A tyrosine stands out at this site, on a strand in the company of a tryptophan and several aliphatic side chains. Loops and helices bearing both acidic and basic residues complete the surface. The target is a GNAT family N-acetyltransferase from Actinomycetes, and the binder was a 63-residue minibinder. Every structure here was predicted, and every statement about binding was inferred from those structures without any measurement.

Target sequence: MIVRPAEPADLPTLAPLWRAAWLDGHEGHVPAELMDARGPDHFAVHTEKYIASTLVAAEADGRILGLIILGDDDGEVIQLAVDGSARGKGVGGMLLRSAEERFRGRHREAWLAVVPGNTRARRMYEFHGWRDTGPITYQAPTASGTVDVPVHRYVKDLTASDAEAPGPAAGGPEPQSSLRKPESTA

Starting binder: PRLSEFKNSEEYIAFFEKRLEELAEEFKAGKMSEEEYARLAKELRNRMAVFQQAFDPKFRLIQ

Here is the predicted structure of the unmutated complex.
Amino acid sequence: MIVRPAEPADLPTLAPLWRAAWLDGHEGHVPAELMDARGPDHFAVHTEKYIASTLVAAEADGRILGLIILGDDDGEVIQLAVDGSARGKGVGGMLLRSAEERFRGRHREAWLAVVPGNTRARRMYEFHGWRDTGPITYQAPTASGTVDVPVHRYVKDLTASDAEAPGPAAGGPEPQSSLRKPESTA
Amino acid sequence: PRLSEFKNSEEYIAFFEKRLEELAEEFKAGKMSEEEYARLAKELRNRMAVFQQAFDPKFRLIQ
Repeated sequence: MIVRPAEPADLPTLAPLWRAAWLDGHEGHVPAELMDARGPDHFAVHTEKYIASTLVAAEADGRILGLIILGDDDGEVIQLAVDGSARGKGVGGMLLRSAEERFRGRHREAWLAVVPGNTRARRMYEFHGWRDTGPITYQAPTASGTVDVPVHRYVKDLTASDAEAPGPAAGGPEPQSSLRKPESTA
Repeated sequence: PRLSEFKNSEEYIAFFEKRLEELAEEFKAGKMSEEEYARLAKELRNRMAVFQQAFDPKFRLIQ
């Protein structure tokens, strides 16, 4: 399994992967108006928009197991999505470490936001040394205006040396059955 | 439609406004109920908003 930049040929695979992972982490945990705004076109269009800042985890046979979308300007992990059939293989941790390495030396701190109900993602970030700094409000645009979505901001300090501290184990602490869900943040 | 099919905002706007106009003409011709028309029009406007977000340099996509 390797991490590589996304390519235009990946687009038909990435959009459904992202959508499935997003639904798994967000259904029942966000306002219905946001669910309506995040149809298939949302994922297809934004996958194409962000392709230059997207990394994928791929097996030797070329099968894509996950994606991560990066905001290089400010050290943001915009999205992290793992295919449901690939859970328990350390895909989320590998993608997350790749993002941290890309940001190291360029940003003092990396950050992300995650809905409070996405407990699998929150446990995975905390296992990899990210710290929950508390609630903020994401004002998500919709066709009718905006909808307020409560989220938690997570950060990781990139100025400390990780070479002298034990790193988190790949894959993180996961219950067996719940470890098969996609790891994503929206 | 795909994002790369449109060069700028004017192109996606024209595309979706034409589809909304066509839908309104079908409704006026009695080809659908008022409830069905409202549902389909909402769906088109939701799709148009996705392209608006994609072309807006100030749009922040987060989780």

That tyrosine, Y138, initially met the binder's C-terminal tail, residues 59 to 63, which also reached target W18, I78 and A113. The binder's second helix lay against target H42, V45 and P141, while its N-terminal loop met target E48. Each candidate introduced replacements into the binder and was compared with the baseline, the best design up to that point.

## Candidate 1: L3F+Q63L

L3F+Q63L was predicted to boost binding. In the N-terminal loop, F3 kept the leucine's contacts with target V45, E48 and K49. The tail changed more: Q63 had hydrogen-bonded to the backbone of target V77 and rested on Q79, whereas L63 lay among target L34, V115, Y138, V149 and V151, its backbone bonding to R38. Burying leucine in these greasy surroundings plausibly contributed, although neither replacement was tested alone. Both entered the baseline.

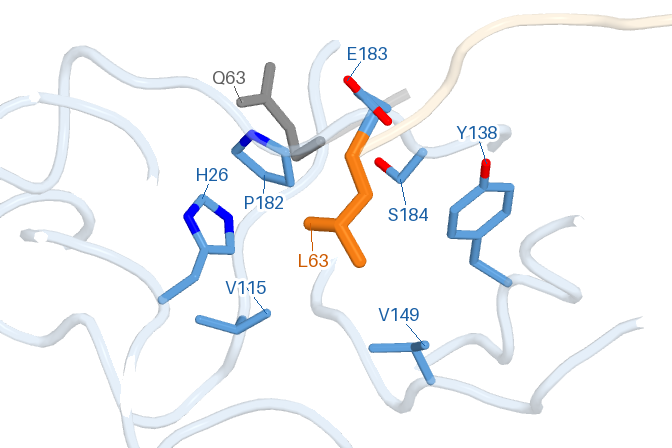
Q63L near target H26, V115, Y138 and V149, with the old side chain in gray, the new one in orange and target residues in blue. Only one of the repeated predictions is pictured each time, with dashes for its possible hydrogen bonds; some don't hold up in repeat predictions, and the text doesn't count them.

## Candidate 2: L63K

With L63K, predicted affinity was much lower. The lysine left the hydrophobic patch around target V115 and Y138, touching I78 and A113 and hydrogen-bonding to the backbone of target V77 and I78. Like the original glutamine, it found polar partners elsewhere, which suggests that the patch needs a nonpolar occupant. L63 stayed.

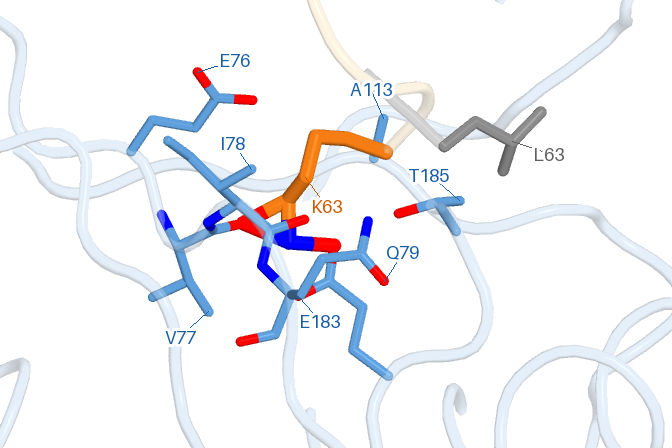
L63K with target V77, I78, Q79 and A113.

## Candidate 3: Q53E

Predicted binding was stronger with Q53E. In the baseline, this glutamine on the second helix simply rested on target P141. Glutamate preserved that contact and added a salt bridge to target R38 and a hydrogen bond to Y138. The two side chains are nearly the same shape, so the new charge probably explains the gain, though neighboring helix contacts also rearranged. E53 was carried forward.

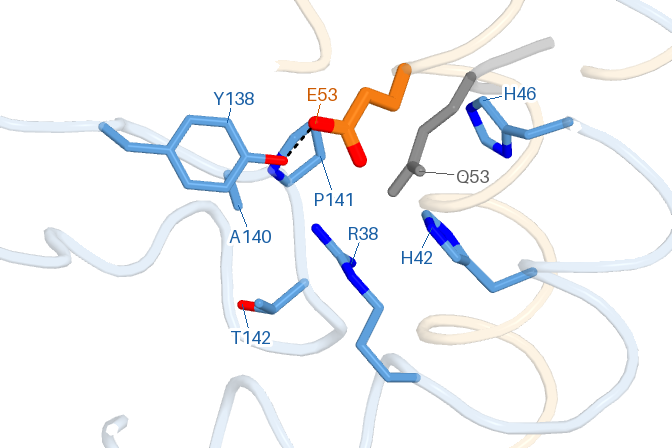
Q53E with target R38, Y138 and P141.

## Candidate 4: S4N+I62M

S4N+I62M was expected to help. Binder N4 retained the serine's hydrogen bond to target E48, adding packing and a backbone hydrogen bond there. In the tail, M62 covered target W111, A113 and Y138 as isoleucine had, and also reached I136, as suits a longer, flexible nonpolar side chain. Binder K42 also settled against target D36. The credit could not be divided, and both replacements joined the baseline.

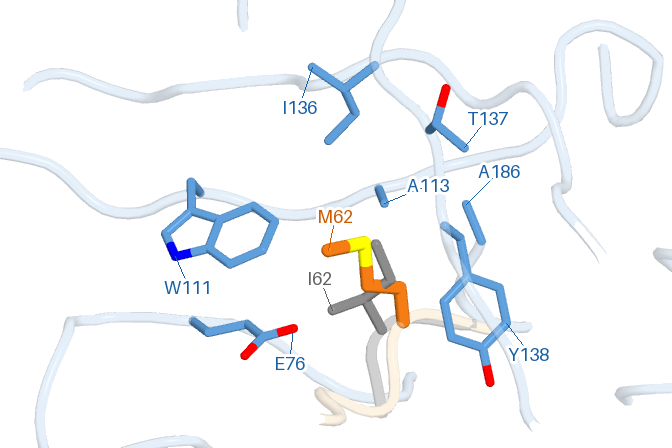
I62M with target W111, A113, I136 and Y138.

## Candidate 5: K42E

K42E was predicted to diminish binding sharply. From the second helix, the lysine had formed a salt bridge with target D36; the glutamate made no lasting contact. Charge reversal probably turned attraction into repulsion, and nearby binder R45 and N46 lost contacts with target A143 too. The baseline kept K42.

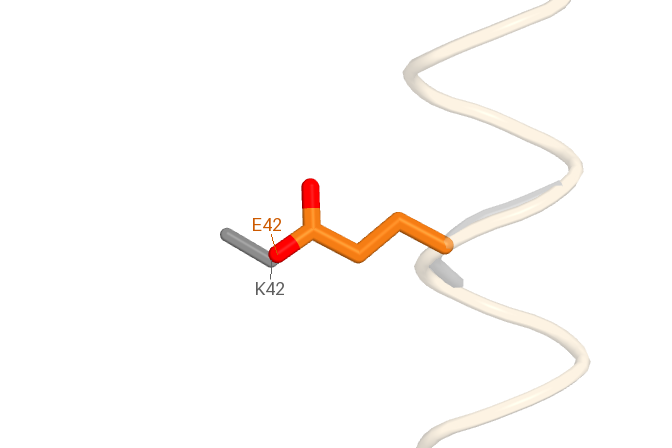
K42E, with the old binder laid onto the new pose and no target residue close enough to be drawn.

## Candidate 6: R45V+Q52L

The pair R45V+Q52L was predicted to be strongly deleterious. These residues of the second helix had rested on a target loop, R45 on A143 and Q52 on P141. The variant could not be placed reliably, so its contacts offered no explanation. Valine's poor fit to helices may have played a part. Neither replacement was kept.

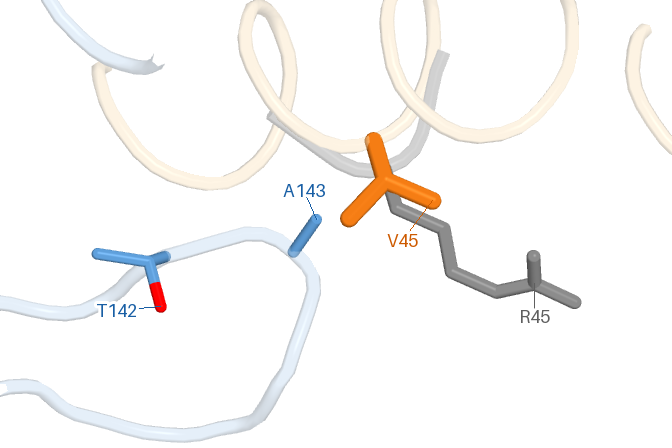
R45V near target T142 and A143, with the variant laid onto the earlier design's pose.

## Candidate 7: R45H+A49S

Predicted affinity fell steeply with R45H+A49S. Histidine lost the arginine's contact with target A143. One helical turn along, A49 had fitted against target P141 and T142, but serine only grazed A143. The bridge from binder K42 to target D36 also vanished, suggesting that this stretch of helix had loosened. The baseline stood.

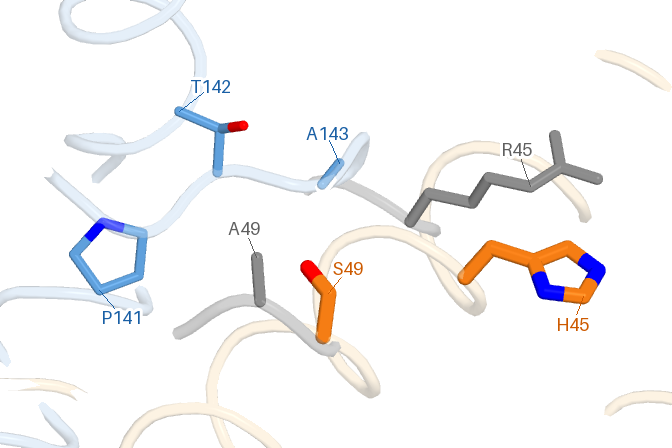
A49S and R45H with target P141, T142 and A143.

## Candidate 8: N4K+R47K

N4K+R47K was predicted to be neutral. Binder K4 still touched target E48 but lacked the asparagine's hydrogen bonds. On the second helix, K47 maintained the arginine's salt bridge to target D41, so either positive side chain appeared able to serve. With no clear gain, the baseline retained N4 and R47.

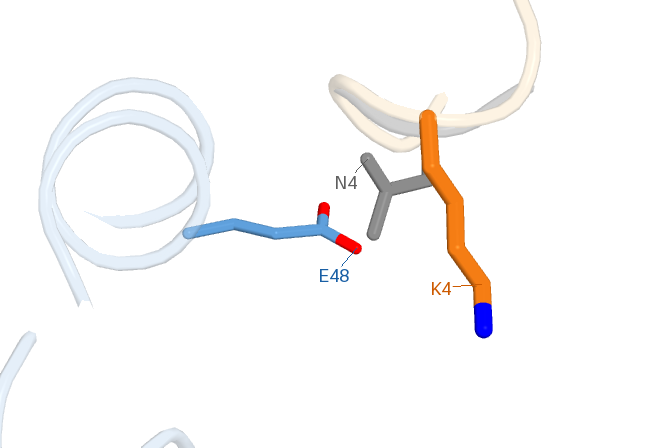
N4K beside target E48.

## Candidate 9: R45M+V50I

For R45M+V50I, predicted binding was weaker. Methionine preserved the helix's contact with target A143, and I50 added target D41 to the valine's partners, H42 and V45. Farther away, binder N4 lost its backbone bond to target E48 and binder F59 slipped off target Q139. The local contacts did not explain the decline, and the pair was dropped.

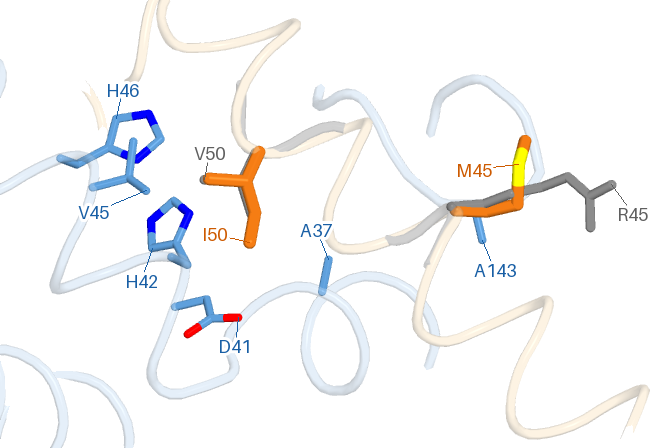
V50I and R45M with target D41, H42, V45 and A143.

## Candidate 10: A49E+L61V

A49E+L61V was expected to hurt badly. Binder A49 had sat against target P141 and T142, while L61 in the tail reached target W18, H46 and I78. No dependable arrangement emerged for the variant. Glutamate may have crowded the loop, or valine may have been too short for the leucine's niche. The baseline was unchanged.

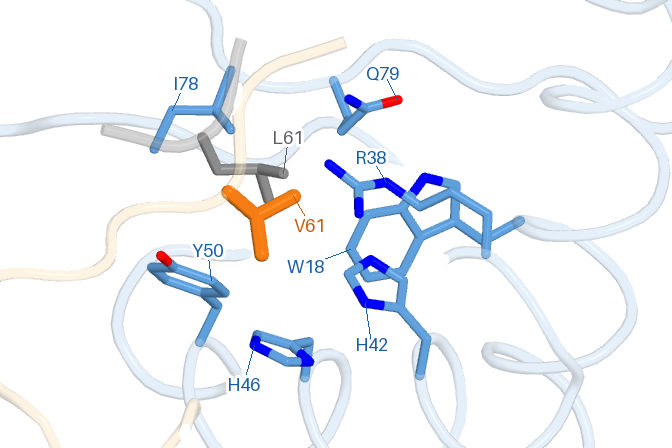
L61V with target W18, H46, Y50 and I78.

## Candidate 11: R2L

On its own, R2L led to far lower predicted affinity. The arginine had formed a salt bridge with target E48, whereas leucine found no stable partner. Binder F3 and N4 also lost their backbone bonds to that glutamate, so the charge pair probably held the whole N-terminal loop in place. R2 remained.

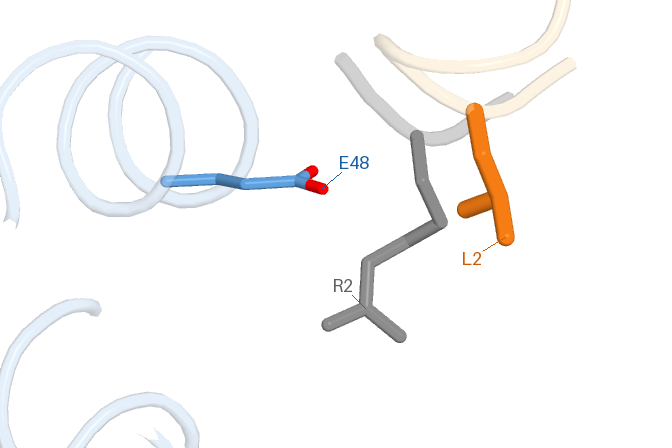
R2L beside target E48.

## Candidate 12: V50A+F59Y

Predicted binding was much weaker with V50A+F59Y. In the helix, V50 had covered target H42 and V45; in the tail, F59 had lain on target Q139, P141 and T146. The variant's position was too uncertain to interpret. Alanine offers less surface and tyrosine adds a hydroxyl that needs a partner, so either could have been costly. Both were discarded.

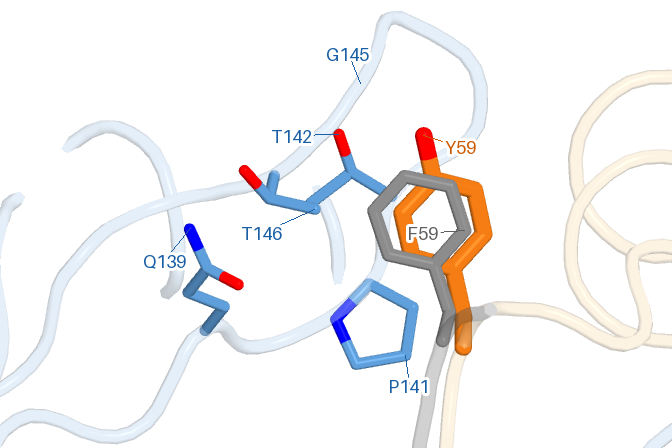
F59Y with target Q139, P141 and T146.

## Candidate 13: R2Y+F3H

Together, R2Y+F3H were predicted to diminish binding greatly. Y2 merely brushed target V45, without the arginine's bridge to E48. H3 kept only V45 of the phenylalanine's target partners, losing E48 and K49, and the binder shifted. This agreed with a need for positive charge at binder position 2, though the more polar histidine may have contributed. The baseline held.

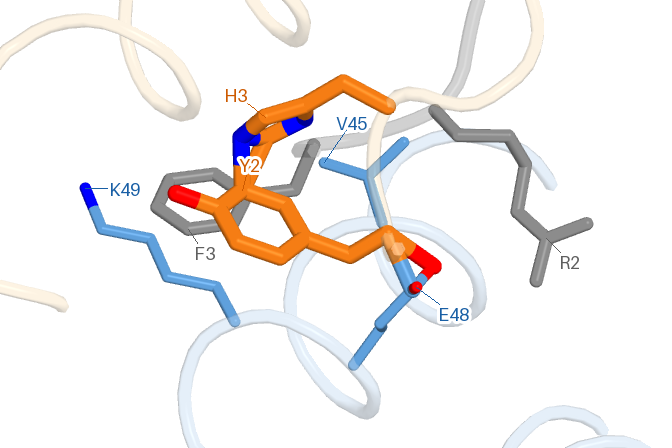
F3H and R2Y with target V45, E48 and K49.

## Candidate 14: F59Q+L61Q

F59Q+L61Q was predicted to be highly deleterious. It made two hydrophobic tail residues polar: F59, formerly on target P141 and its neighbors, and L61, formerly against target W18, H46 and I78. The prediction did not settle on a trustworthy complex, but lost nonpolar burial was a reasonable suspect. Neither glutamine was adopted.

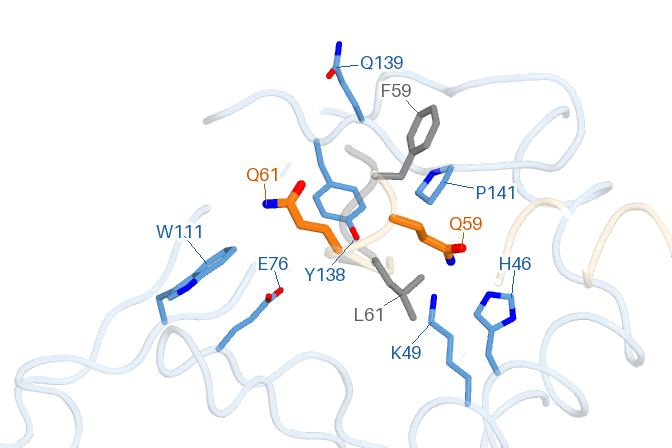
L61Q and F59Q with target H46, Y138, Q139 and P141.

## Candidate 15: P1A+A54L

P1A+A54L was expected to hurt severely. Binder P1 had only skimmed target D41 and V45, while A54 in the helix lay against target H46, its backbone bonding to K49. The new contacts could not be determined. Leucine may have been too bulky for so close an approach, although losing proline could also have mattered. The pair was set aside.

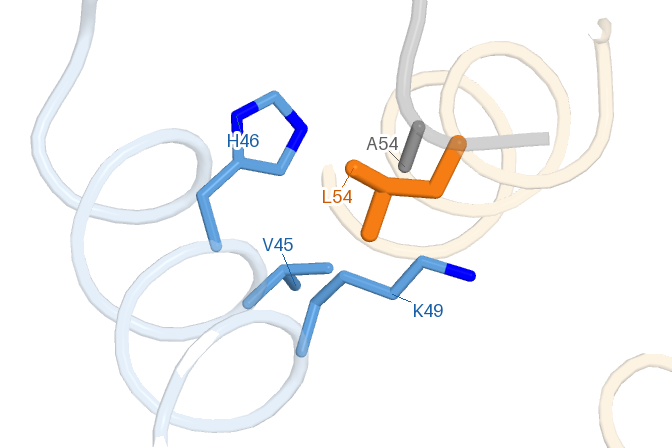
A54L with target V45, H46 and K49.

## Candidate 16: P1V+Q52I

With P1V+Q52I, predicted affinity dropped substantially. The binder's terminal proline had made only glancing contact, and Q52 had rested on target P141. No credible placement was found, leaving the cause open. As with leucine earlier, a nonpolar residue at binder position 52 brought no evident benefit, though neither was tried alone. The baseline was retained.

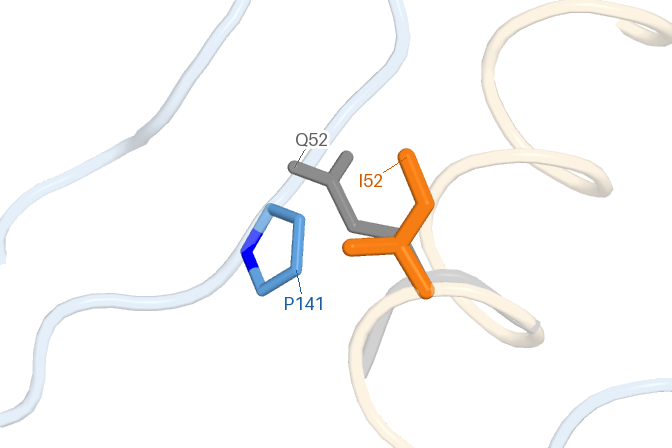
Q52I near target P141, with the variant laid onto the earlier design's pose.

## Candidate 17: F3N+R45F

Far weaker predicted binding followed F3N+R45F. Binder F3 had spanned target V45, E48 and K49, and binder R45 had touched target A143. The variant's binding mode remained unresolved. Small, polar asparagine probably could not cover the surface that leucine and phenylalanine both had, but the change at binder position 45 could equally have been responsible. Neither was carried forward.

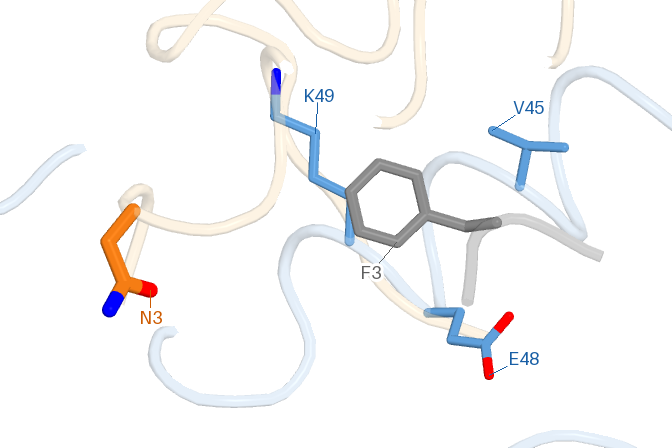
F3N near target V45, E48 and K49, with the variant laid onto the earlier design's pose.

## Candidate 18: N4Q+M62E

N4Q+M62E was predicted to diminish binding markedly. Binder N4 had hydrogen-bonded to target E48, and M62 had lain across target W111, A113, I136 and Y138. The variant could not be positioned with confidence. Putting a charge on that hydrophobic surface seemed the likelier problem, particularly as serine and lysine had been tolerated at binder position 4. The baseline stayed.

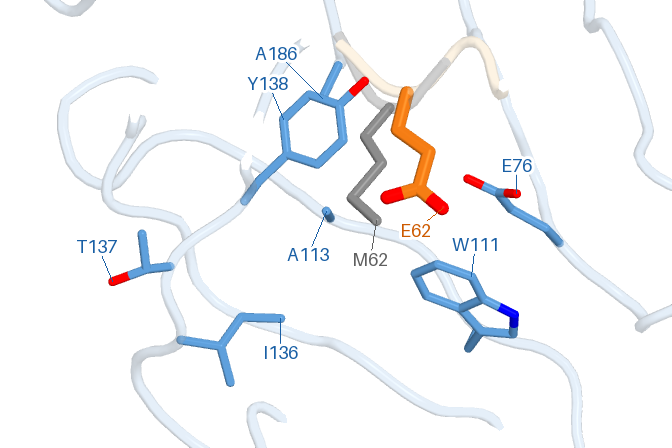
M62E with target W111, A113, I136 and Y138.

## The resulting design

The best design was candidate 4, which carried L3F+S4N+Q53E+I62M+Q63L. Its predicted binding was far stronger than that of the starting binder, and its interface was modelled with confidence.

Final binder: PRFNEFKNSEEYIAFFEKRLEELAEEFKAGKMSEEEYARLAKELRNRMAVFQEAFDPKFRLML

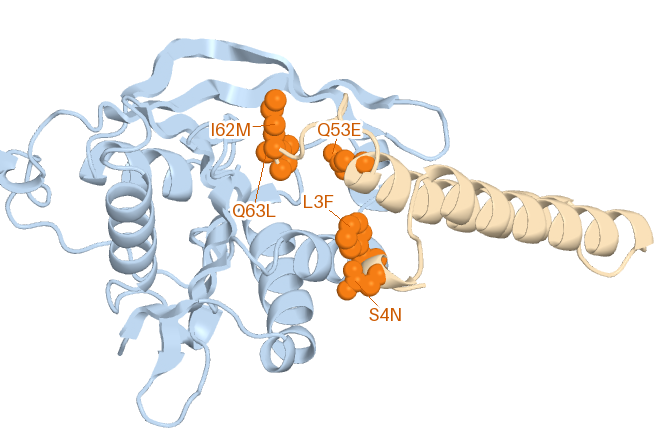
The whole final complex, with the target in pale blue, the binder in pale orange and side chains that differ from the start as orange spheres.

The predictions favored a binder with a hydrophobic tail and well-matched charges. Single replacements gave the clearest evidence: leucine at binder position 63 for the patch around target V115 and Y138, glutamate at 53 for target R38, and positive side chains at 2 and 42 for target E48 and D36. Either arginine or lysine appeared to suit binder position 47, opposite target D41.

Paired replacements supported the rest less directly. The predictions favored nonpolar side chains at binder positions 3 and 50 against target V45, at 59 against target P141, at 61 against target W18 and I78, and at 62 against target W111 and Y138. Alanine seemed to suit the close approaches at binder positions 49 and 54, and every candidate that replaced binder R45 had lower predicted affinity. The changes to avoid, on these predictions, were polar or charged groups at the tail's hydrophobic positions, added bulk where the helix met the target closely, and loss of the positive charges facing the target's acidic residues.